Mutating an antibody against a DUF5405 protein

This site on the DUF5405 domain-containing protein from Enterobacteriaceae mixes greasy side chains with charged groups and exposed backbone, spread over strands, helices and loops. An antibody has to cover the nonpolar patches while leaving each polar group either a partner or access to water.

The target sequence is: MSAHNYVIINKWLIICAMPNGDYQLAELRHDKQTGGASQSVIAIYQNKLNLVADSVNMLVKRAIYCRDIFTNEELATLTAEFTRNCIDGVAMFKNKGGGNVSK

The starting antibody Fv is: VH: QVQLVQSGAEVKKPGSSVKVSCKASGGTSNNYFISWVRQAPGQGLEYLGEVFMTSNYKNYNKKFKGRVTITADKSTSTAYMELSSLRSEDTAVYYCARHIIWTPDGGEDEYYWGQGTMVTVSS VL: DVVMTQSPLSLPVTLGQPASISCRSSQSLLDSDGVNYLNWFQQRPGQSPRRLIYKGSNRDSGVPDRFSGSGSGTDFTLKISRVEAEDVGVYYCMQDYSLRPTFGQGTKLEIK

Computed backbone of the complex, before any changes:
Amino acid sequence: MSAHNYVIINKWLIICAMPNGDYQLAELRHDKQTGGASQSVIAIYQNKLNLVADSVNMLVKRAIYCRDIFTNEELATLTAEFTRNCIDGVAMFKNKGGGNVSK
Amino acid sequence: QVQLVQSGAEVKKPGSSVKVSCKASGGTSNNYFISWVRQAPGQGLEYLGEVFMTSNYKNYNKKFKGRVTITADKSTSTAYMELSSLRSEDTAVYYCARHIIWTPDGGEDEYYWGQGTMVTVSS
Amino acid sequence: DVVMTQSPLSLPVTLGQPASISCRSSQSLLDSDGVNYLNWFQQRPGQSPRRLIYKGSNRDSGVPDRFSGSGSGTDFTLKISRVEAEDVGVYYCMQDYSLRPTFGQGTKLEIK
Repeated sequence: MSAHNYVIINKWLIICAMPNGDYQLAELRHDKQTGGASQSVIAIYQNKLNLVADSVNMLVKRAIYCRDIFTNEELATLTAEFTRNCIDGVAMFKNKGGGNVSK
Repeated sequence: QVQLVQSGAEVKKPGSSVKVSCKASGGTSNNYFISWVRQAPGQGLEYLGEVFMTSNYKNYNKKFKGRVTITADKSTSTAYMELSSLRSEDTAVYYCARHIIWTPDGGEDEYYWGQGTMVTVSS
Repeated sequence: DVVMTQSPLSLPVTLGQPASISCRSSQSLLDSDGVNYLNWFQQRPGQSPRRLIYKGSNRDSGVPDRFSGSGSGTDFTLKISRVEAEDVGVYYCMQDYSLRPTFGQGTKLEIK
């Protein structure tokens, strides 16, 4: 059976490449009542830049909330790490727009 | 059953580097993290960092100031942790742990630890 | 970082009696979906750690039902309803809500 083209960027965000060439950003949710898991779709994007921008924003907000970021220097450093990781994760997708451009 | 097998014990001199491997076998999911946690003799557990094997997404404990490098080889299901500029305080058992998170294809939340790798840093 | 504080750090207990271990986080671990990102691990002497409880109260596969996790937000408890000899070891809570997981100091459970 076919595997979905998806990447888990962090333990709670998932990005899926859709058959029509768009990208879906979702949260991985855990249903406290049933113990099961599901996806909660955040948005669908036609281009990688908007996808990466929103993903990084979500990661930054959570990091600030959890006190992983206290200073502007930490913000700059962690934002750069998130951006790199999101870019690399999306680059792992295959079959978008007619195939793998890397050899 | 899922098993994590780590490379063997190492004795290192201060200032050198160590690279520990963690090979995952078994299981049905390709979507998992390999985390690295260490435990100094008689002490508690300390997170070093992790990698998500599918995307190569990484997190590091800032305490180590870039001394830790975590890499992944998805084709062999192996993660590596390299700790540089070793100090005597780095003497510890280094564990890898595999965390399987829910995926669209199913699967259950699972968390397994390797057997540990003793790294001794002495002159 | 989210600081995890366990108490007690040493817990002598009589076989067959209940045991309770507290874990407090410096920030809430409760996400908007109503889930607490708090785990409990057991480390028996000479062994690797083993997860007992995940997401606050879910028992991991193969974990005896005498182990239970409860609590929410910043205060969490691991309970053992009847302590057995095999339960000797060190117990750790761990949060994985933030980007960088952190552990409590550990609670050493011993048989009196």

All structures and effects described here are computed predictions, untested by experiment. Antibody residues are always marked heavy or light, and unmarked ones belong to the target. Numbering runs sequentially along each chain. Each round modifies the current lead, which is initially the starting antibody.

What do heavy Y57V, heavy P104M and light L99A do together? Predicted binding is essentially unchanged, so they are not kept. Heavy Val57 holds Ile9 and Asn85 but loses Asn10, while heavy Met104 stays on Tyr6 and trades Ile14 for His4. Light Ala99 gives up Phe82 and a backbone hydrogen bond to Asp68. The contacts do not explain why these losses cost so little.

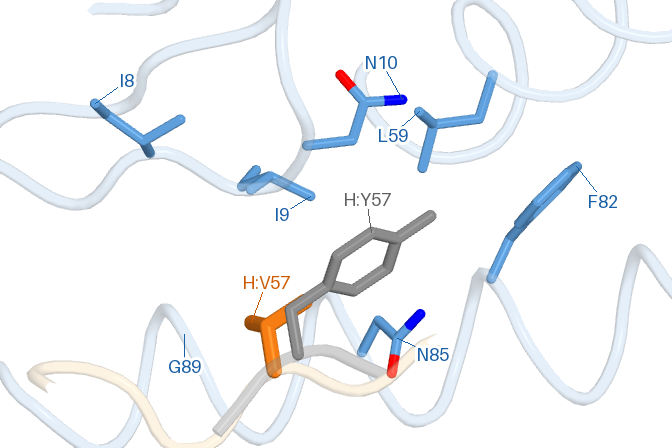
Heavy Y57V near Ile9, Asn10 and Asn85, with the old side chain gray, the new one orange and target residues blue. Throughout, dashed lines are the polar contacts of just the one model drawn; the text follows the consensus of the predictions, so the two can differ.

How about heavy T103W with light Y97I and S98L? Predicted affinity decreases sharply, and the antibody cannot be placed reliably. Originally, heavy Thr103 rests against Tyr6, and light Tyr97 and Ser98 both meet Cys66. Reshaping two loops may spoil the fit, but no single mutation can be blamed.

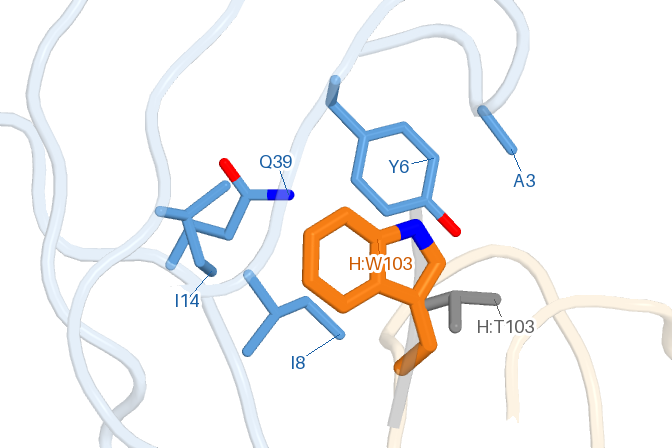
Heavy T103W near Tyr6, Ile8 and Ile14.

Does reversing a charge with light K55D matter? It is predicted to be tolerated, without gain. The long lysine lies against His30, which the shorter aspartate hardly reaches, so that contact seems dispensable in this design.

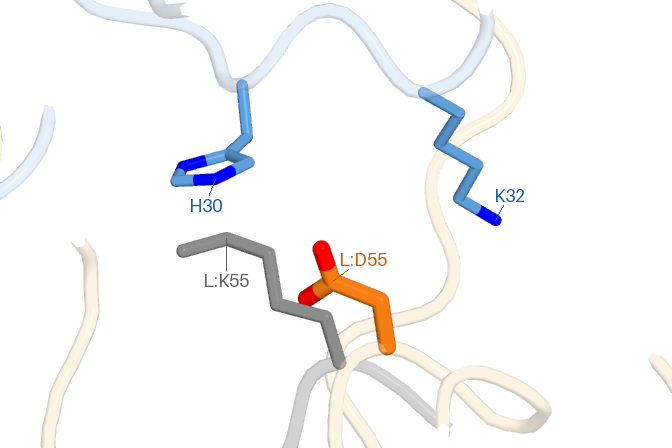
Light K55D with His30 and Lys32.

What follows from heavy N31D, I100T and I101F? Predicted affinity stays level. Heavy Asp31 preserves the hydrogen bond to Tyr6 but loses the packing, and heavy position 100 has no stable contact either way. The larger heavy Phe101 reaches Ile8 as well as Lys11, perhaps offsetting the loss.

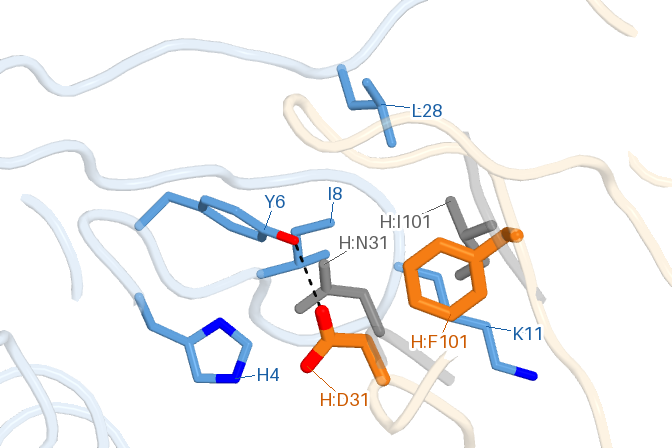
Heavy I101F and N31D with Tyr6, Ile8 and Lys11.

How do light K55S, Y97I and L99K fare? They are predicted to weaken binding greatly, leaving no dependable model of the complex. Light Leu99 had covered Phe82, a nonpolar surface that may suit lysine poorly. Light Y97I also appeared in the earlier damaging set, which makes it another suspect.

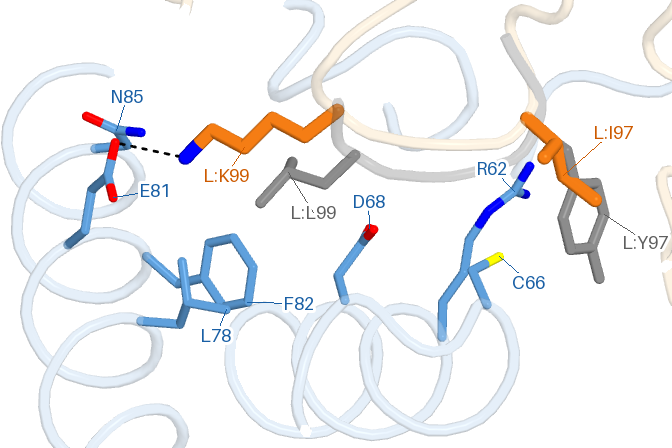
Light L99K and Y97I near Arg62, Cys66, Asp68 and Phe82.

And light Y97W, L99V and P101L? Predicted binding is about the same. Light Trp97 keeps an aromatic surface against Tyr65 and Cys66, though it loses Arg62. Light Val99 retains the backbone hydrogen bond to Asp68 but falls short of Phe82, and light position 101 only grazes Lys11 in either form.

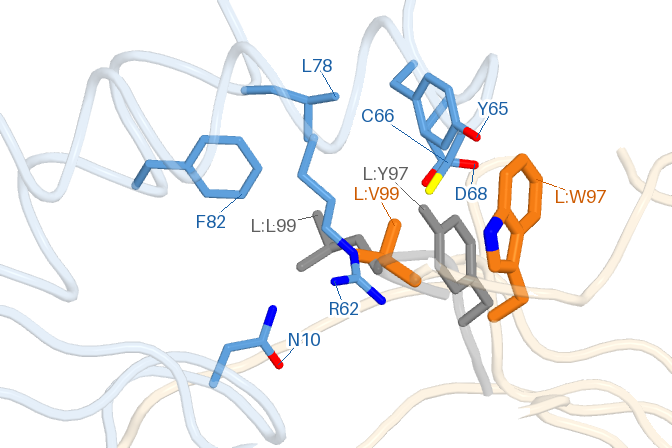
Light Y97W and L99V with Tyr65, Cys66, Asp68 and Phe82.

What if light S28G removes a side chain? Predicted affinity hardly moves. Serine and glycine both merely brush Tyr65, so there is probably little to lose.

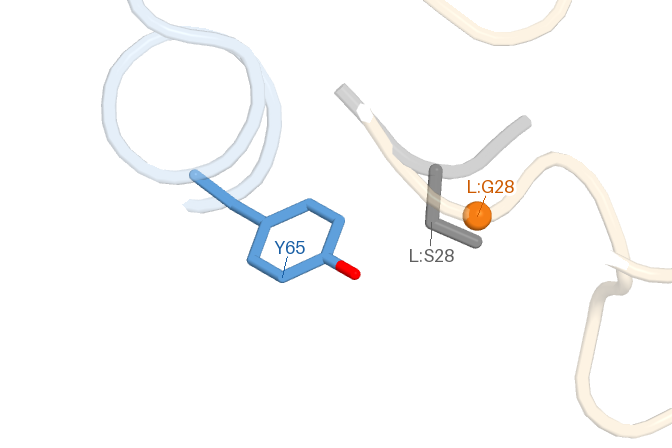
Light S28G beside Tyr65.

What does dropping a positive charge with light R100S do? It leaves predicted binding much as it was. The arginine's marginal contact with Asp68 disappears, as does a separate salt bridge from heavy Lys62 to Glu74. Neither appears essential.

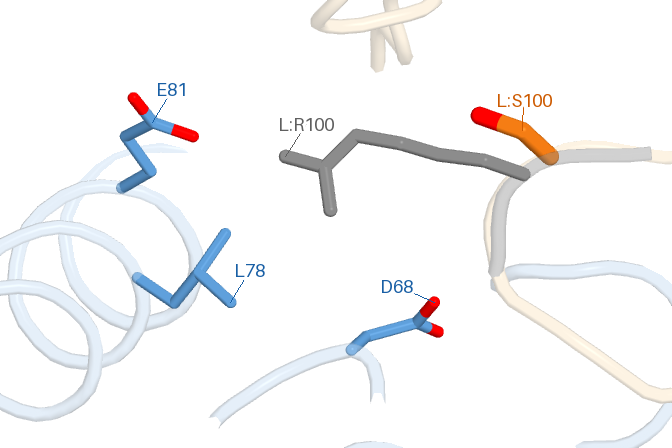
Light R100S near Asp68, Leu78 and Glu81.

How does heavy P104L combine with light S28Y and S98V? The set is predicted to be severely damaging, and its binding geometry is uncertain. Heavy Pro104 had fitted against Tyr6 and Ile14, and its ring may help shape the loop. Alternatively, trouble may come from again replacing the small light Ser98, beside Cys66, with a bulkier nonpolar residue.

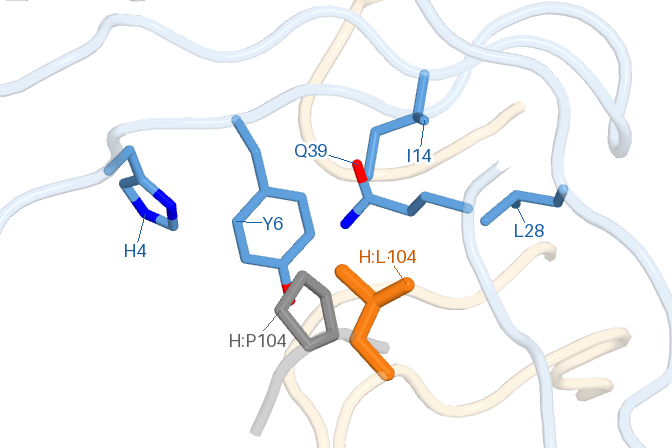
Heavy P104L near Tyr6, Ile14 and Leu28.

What about heavy D105I with light G34Q and Y97W? Predicted binding is effectively unchanged. Light Trp97 again covers Tyr65 and Cys66, this time keeping the backbone hydrogen bond to Arg62. The other sites are peripheral: heavy Ile105 loses a faint contact with Tyr6, and light Gln34, like the glycine, just skims Lys32.

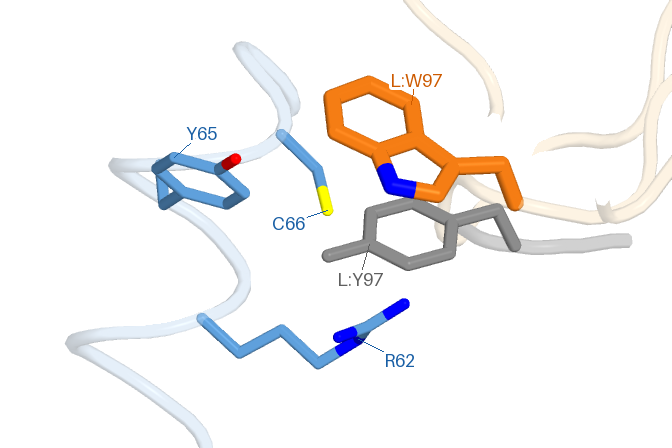
Light Y97W with Arg62, Tyr65 and Cys66.

What happens with heavy F52Y, heavy P104L and light D96N? Predicted binding is greatly reduced, and no trustworthy arrangement emerges. Heavy Phe52 had touched Ile8, where an added hydroxyl might be unwelcome, while light Asp96 scarcely met Lys11. Heavy P104L recurs as a suspect, although methionine was tolerated there, so losing proline cannot be the whole explanation.

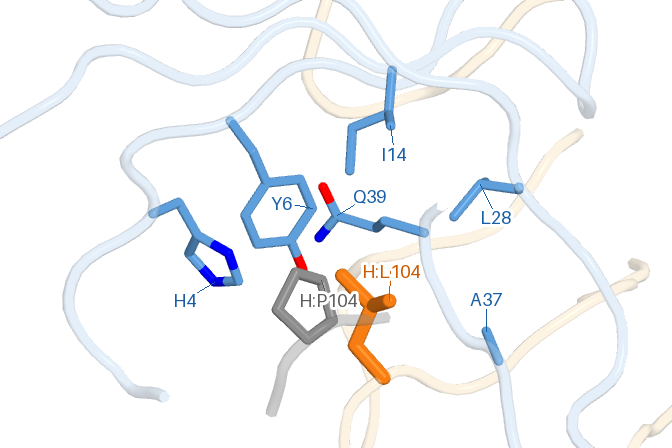
Heavy P104L near Tyr6, Ile14 and Ala37.

How do the added charges of light S32R, G34R and Y97D play out? They are predicted to be tolerated, with no net benefit. Light Asp97 exchanges aromatic packing for a salt bridge to Arg62, but light Asp31 loses its own bridge to that residue. Light Arg32 pairs with Glu27 while approaching the positive Arg29 and Arg62, and light Arg34 stays marginal. Gains and penalties plausibly cancel.

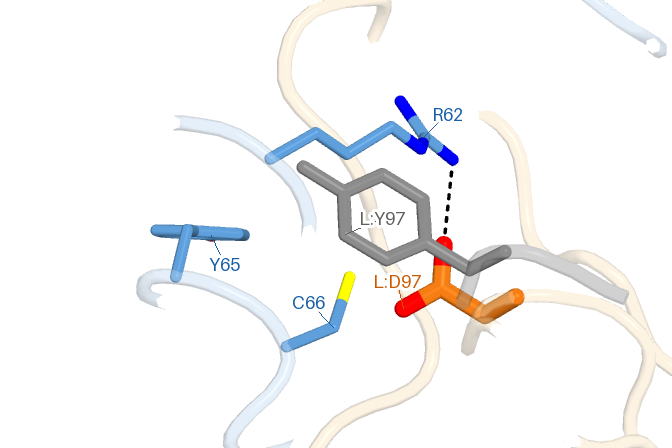
Light Y97D with Arg62, Tyr65 and Cys66.

Does the more polar light V35Q make a difference? Predicted affinity holds steady. Valine's packing against His30 gives way to glancing contacts, perhaps balanced by heavy Trp102 reaching Gly36 and a new backbone hydrogen bond between light Ser32 and Arg29.

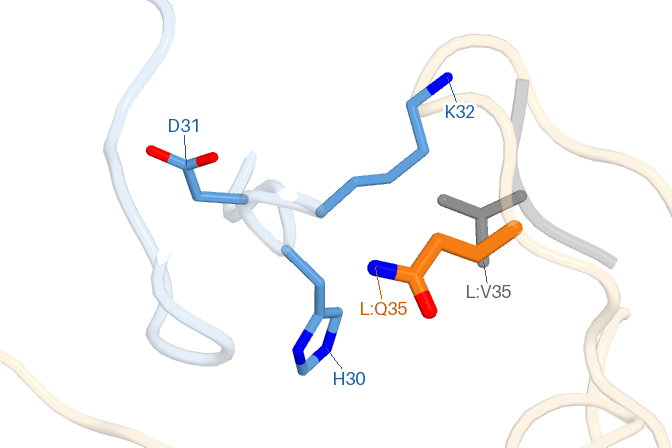
Light V35Q near His30, Asp31 and Lys32.

What does light S28Y do alone? It is neutral for predicted binding, and the starting antibody remains the current lead. Even this large ring makes little contact with Tyr65. The earlier damaging set that included it therefore probably owed its result to the other mutations or their combination.

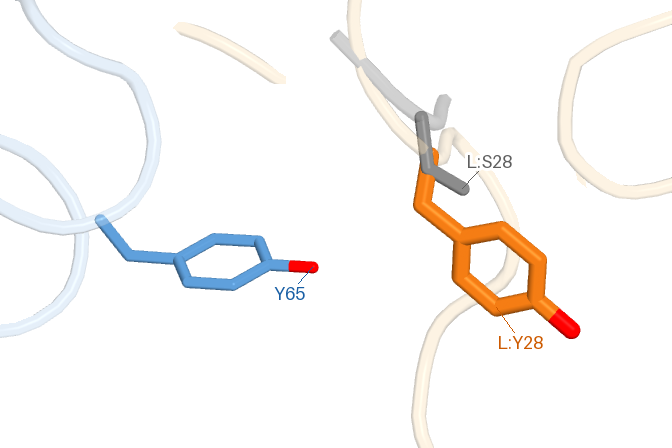
Light S28Y beside Tyr65.

How do heavy Y57F, heavy K58T and light N58F perform? They are predicted to strengthen binding, and this variant becomes the current lead. Where light Asn58 scarcely reached His30, the phenylalanine spreads across Lys32, Gln33, Thr34 and Gly35, and light Val35 also gains Lys32. Heavy Phe57 keeps Asn10 and Asn85, while heavy Thr58 loses a backbone hydrogen bond to Asn85. Covering the target loop is a plausible source of the gain, though that mutation is not tested alone.

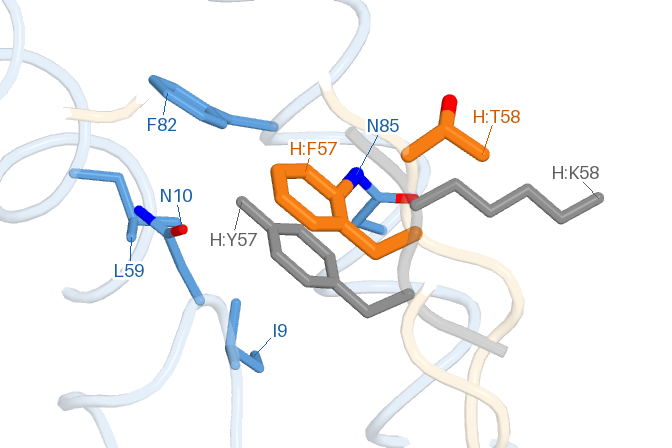
Heavy Y57F and K58T near Ile9, Asn10 and Asn85.

What if heavy F57Y puts the hydroxyl back? Predicted binding is practically unchanged, so phenylalanine stays. Tyrosine keeps Asn85 and loses Asn10. The tie suggests that the preceding gain came from one or both of the other mutations.

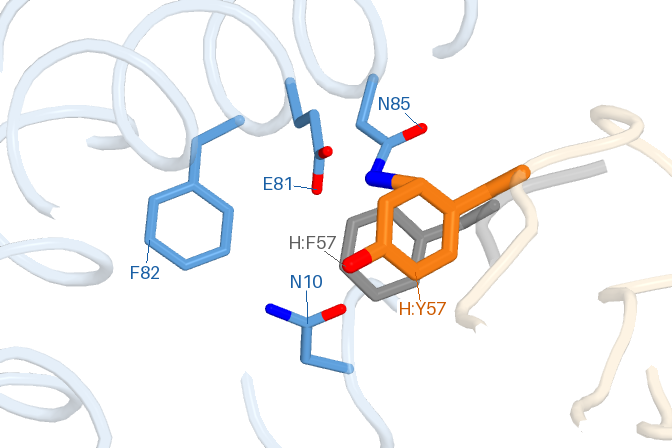
Heavy F57Y with Asn10 and Asn85.

What comes of swapping a ring for a flexible chain with light Y37M? Predicted affinity increases, and the mutation joins the current lead. Tyrosine only skirted Leu28, His30 and Arg62, whereas methionine settles against His30. Nearby, light Asp33 gains packing with His30 and a salt bridge to Arg29, and heavy Trp102 reaches Ile14. Some packing on Ile8 and Tyr65 is lost, but methionine may let this region fit more closely.

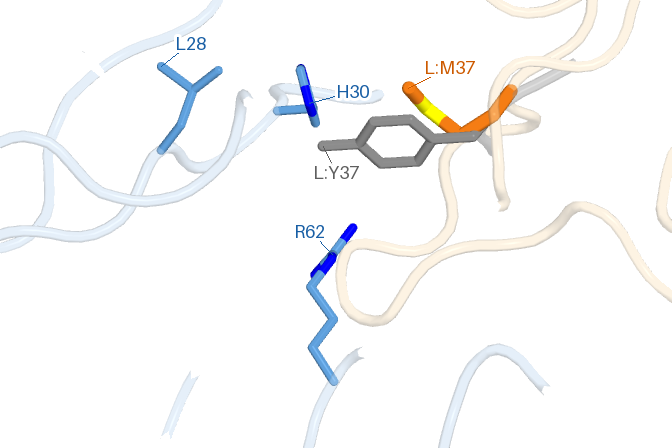
Light Y37M with Leu28, His30 and Arg62.

How does the nonpolar replacement light Q27L compare? Predicted binding is reduced, so it is not kept. Both side chains lie against Arg67, but only glutamine hydrogen-bonds to the backbone of Cys66. Losing that bond is a likely cause, although other contacts shift too, including a lost hydrogen bond from light Lys55 to the Gly36 backbone.

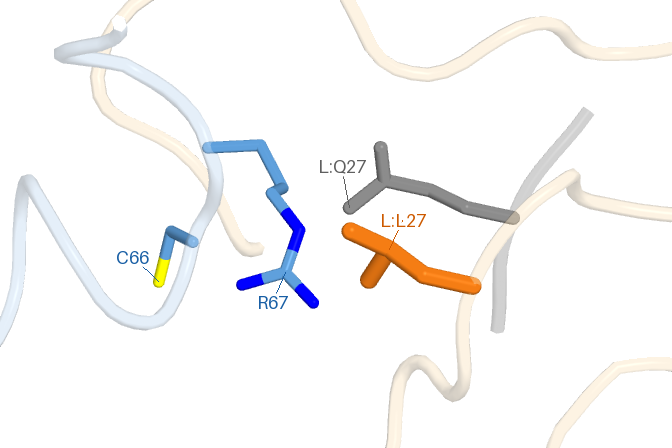
Light Q27L with Cys66 and Arg67.

The best design overall carries heavy Y57F and K58T with light Y37M and N58F. Its predicted binding is greatly improved over the start, and its interface is modelled with moderate confidence.

Its sequence is: VH: QVQLVQSGAEVKKPGSSVKVSCKASGGTSNNYFISWVRQAPGQGLEYLGEVFMTSNFTNYNKKFKGRVTITADKSTSTAYMELSSLRSEDTAVYYCARHIIWTPDGGEDEYYWGQGTMVTVSS VL: DVVMTQSPLSLPVTLGQPASISCRSSQSLLDSDGVNMLNWFQQRPGQSPRRLIYKGSFRDSGVPDRFSGSGSGTDFTLKISRVEAEDVGVYYCMQDYSLRPTFGQGTKLEIK

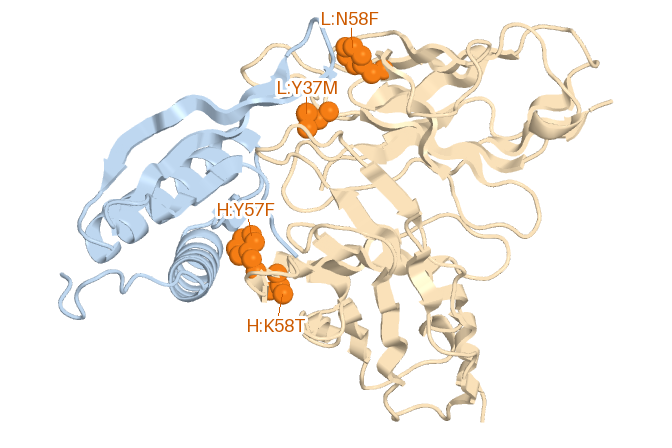
The final complex, with the target pale blue, the antibody pale orange and side chains that differ from the start as orange spheres.

What, then, does this target want? The predictions favor close coverage from His30 to Gly35, with flexible methionine at light 37 and, less certainly, phenylalanine at light 58. They also favor a hydrogen-bonding glutamine at light 27. In the final model, heavy Phe52, Trp102 and Pro104 cover nonpolar strand residues, heavy Asn31 hydrogen-bonds to Tyr6, and light Leu99 meets Leu78 and Phe82. Acidic heavy Glu50 and light Asp33 pair with Lys11 and Arg29, respectively, while heavy 57 accepts either phenylalanine or tyrosine.

The predictions argue against leucine at light 27 and suggest caution with leucine at heavy 104, isoleucine at light 97 and bulkier nonpolar residues at light 98, though those suspects appear only in combinations. Extra bulk or charge at the rim brings no predicted benefit in itself. The favored side chains fit against the target while preserving its polar partners.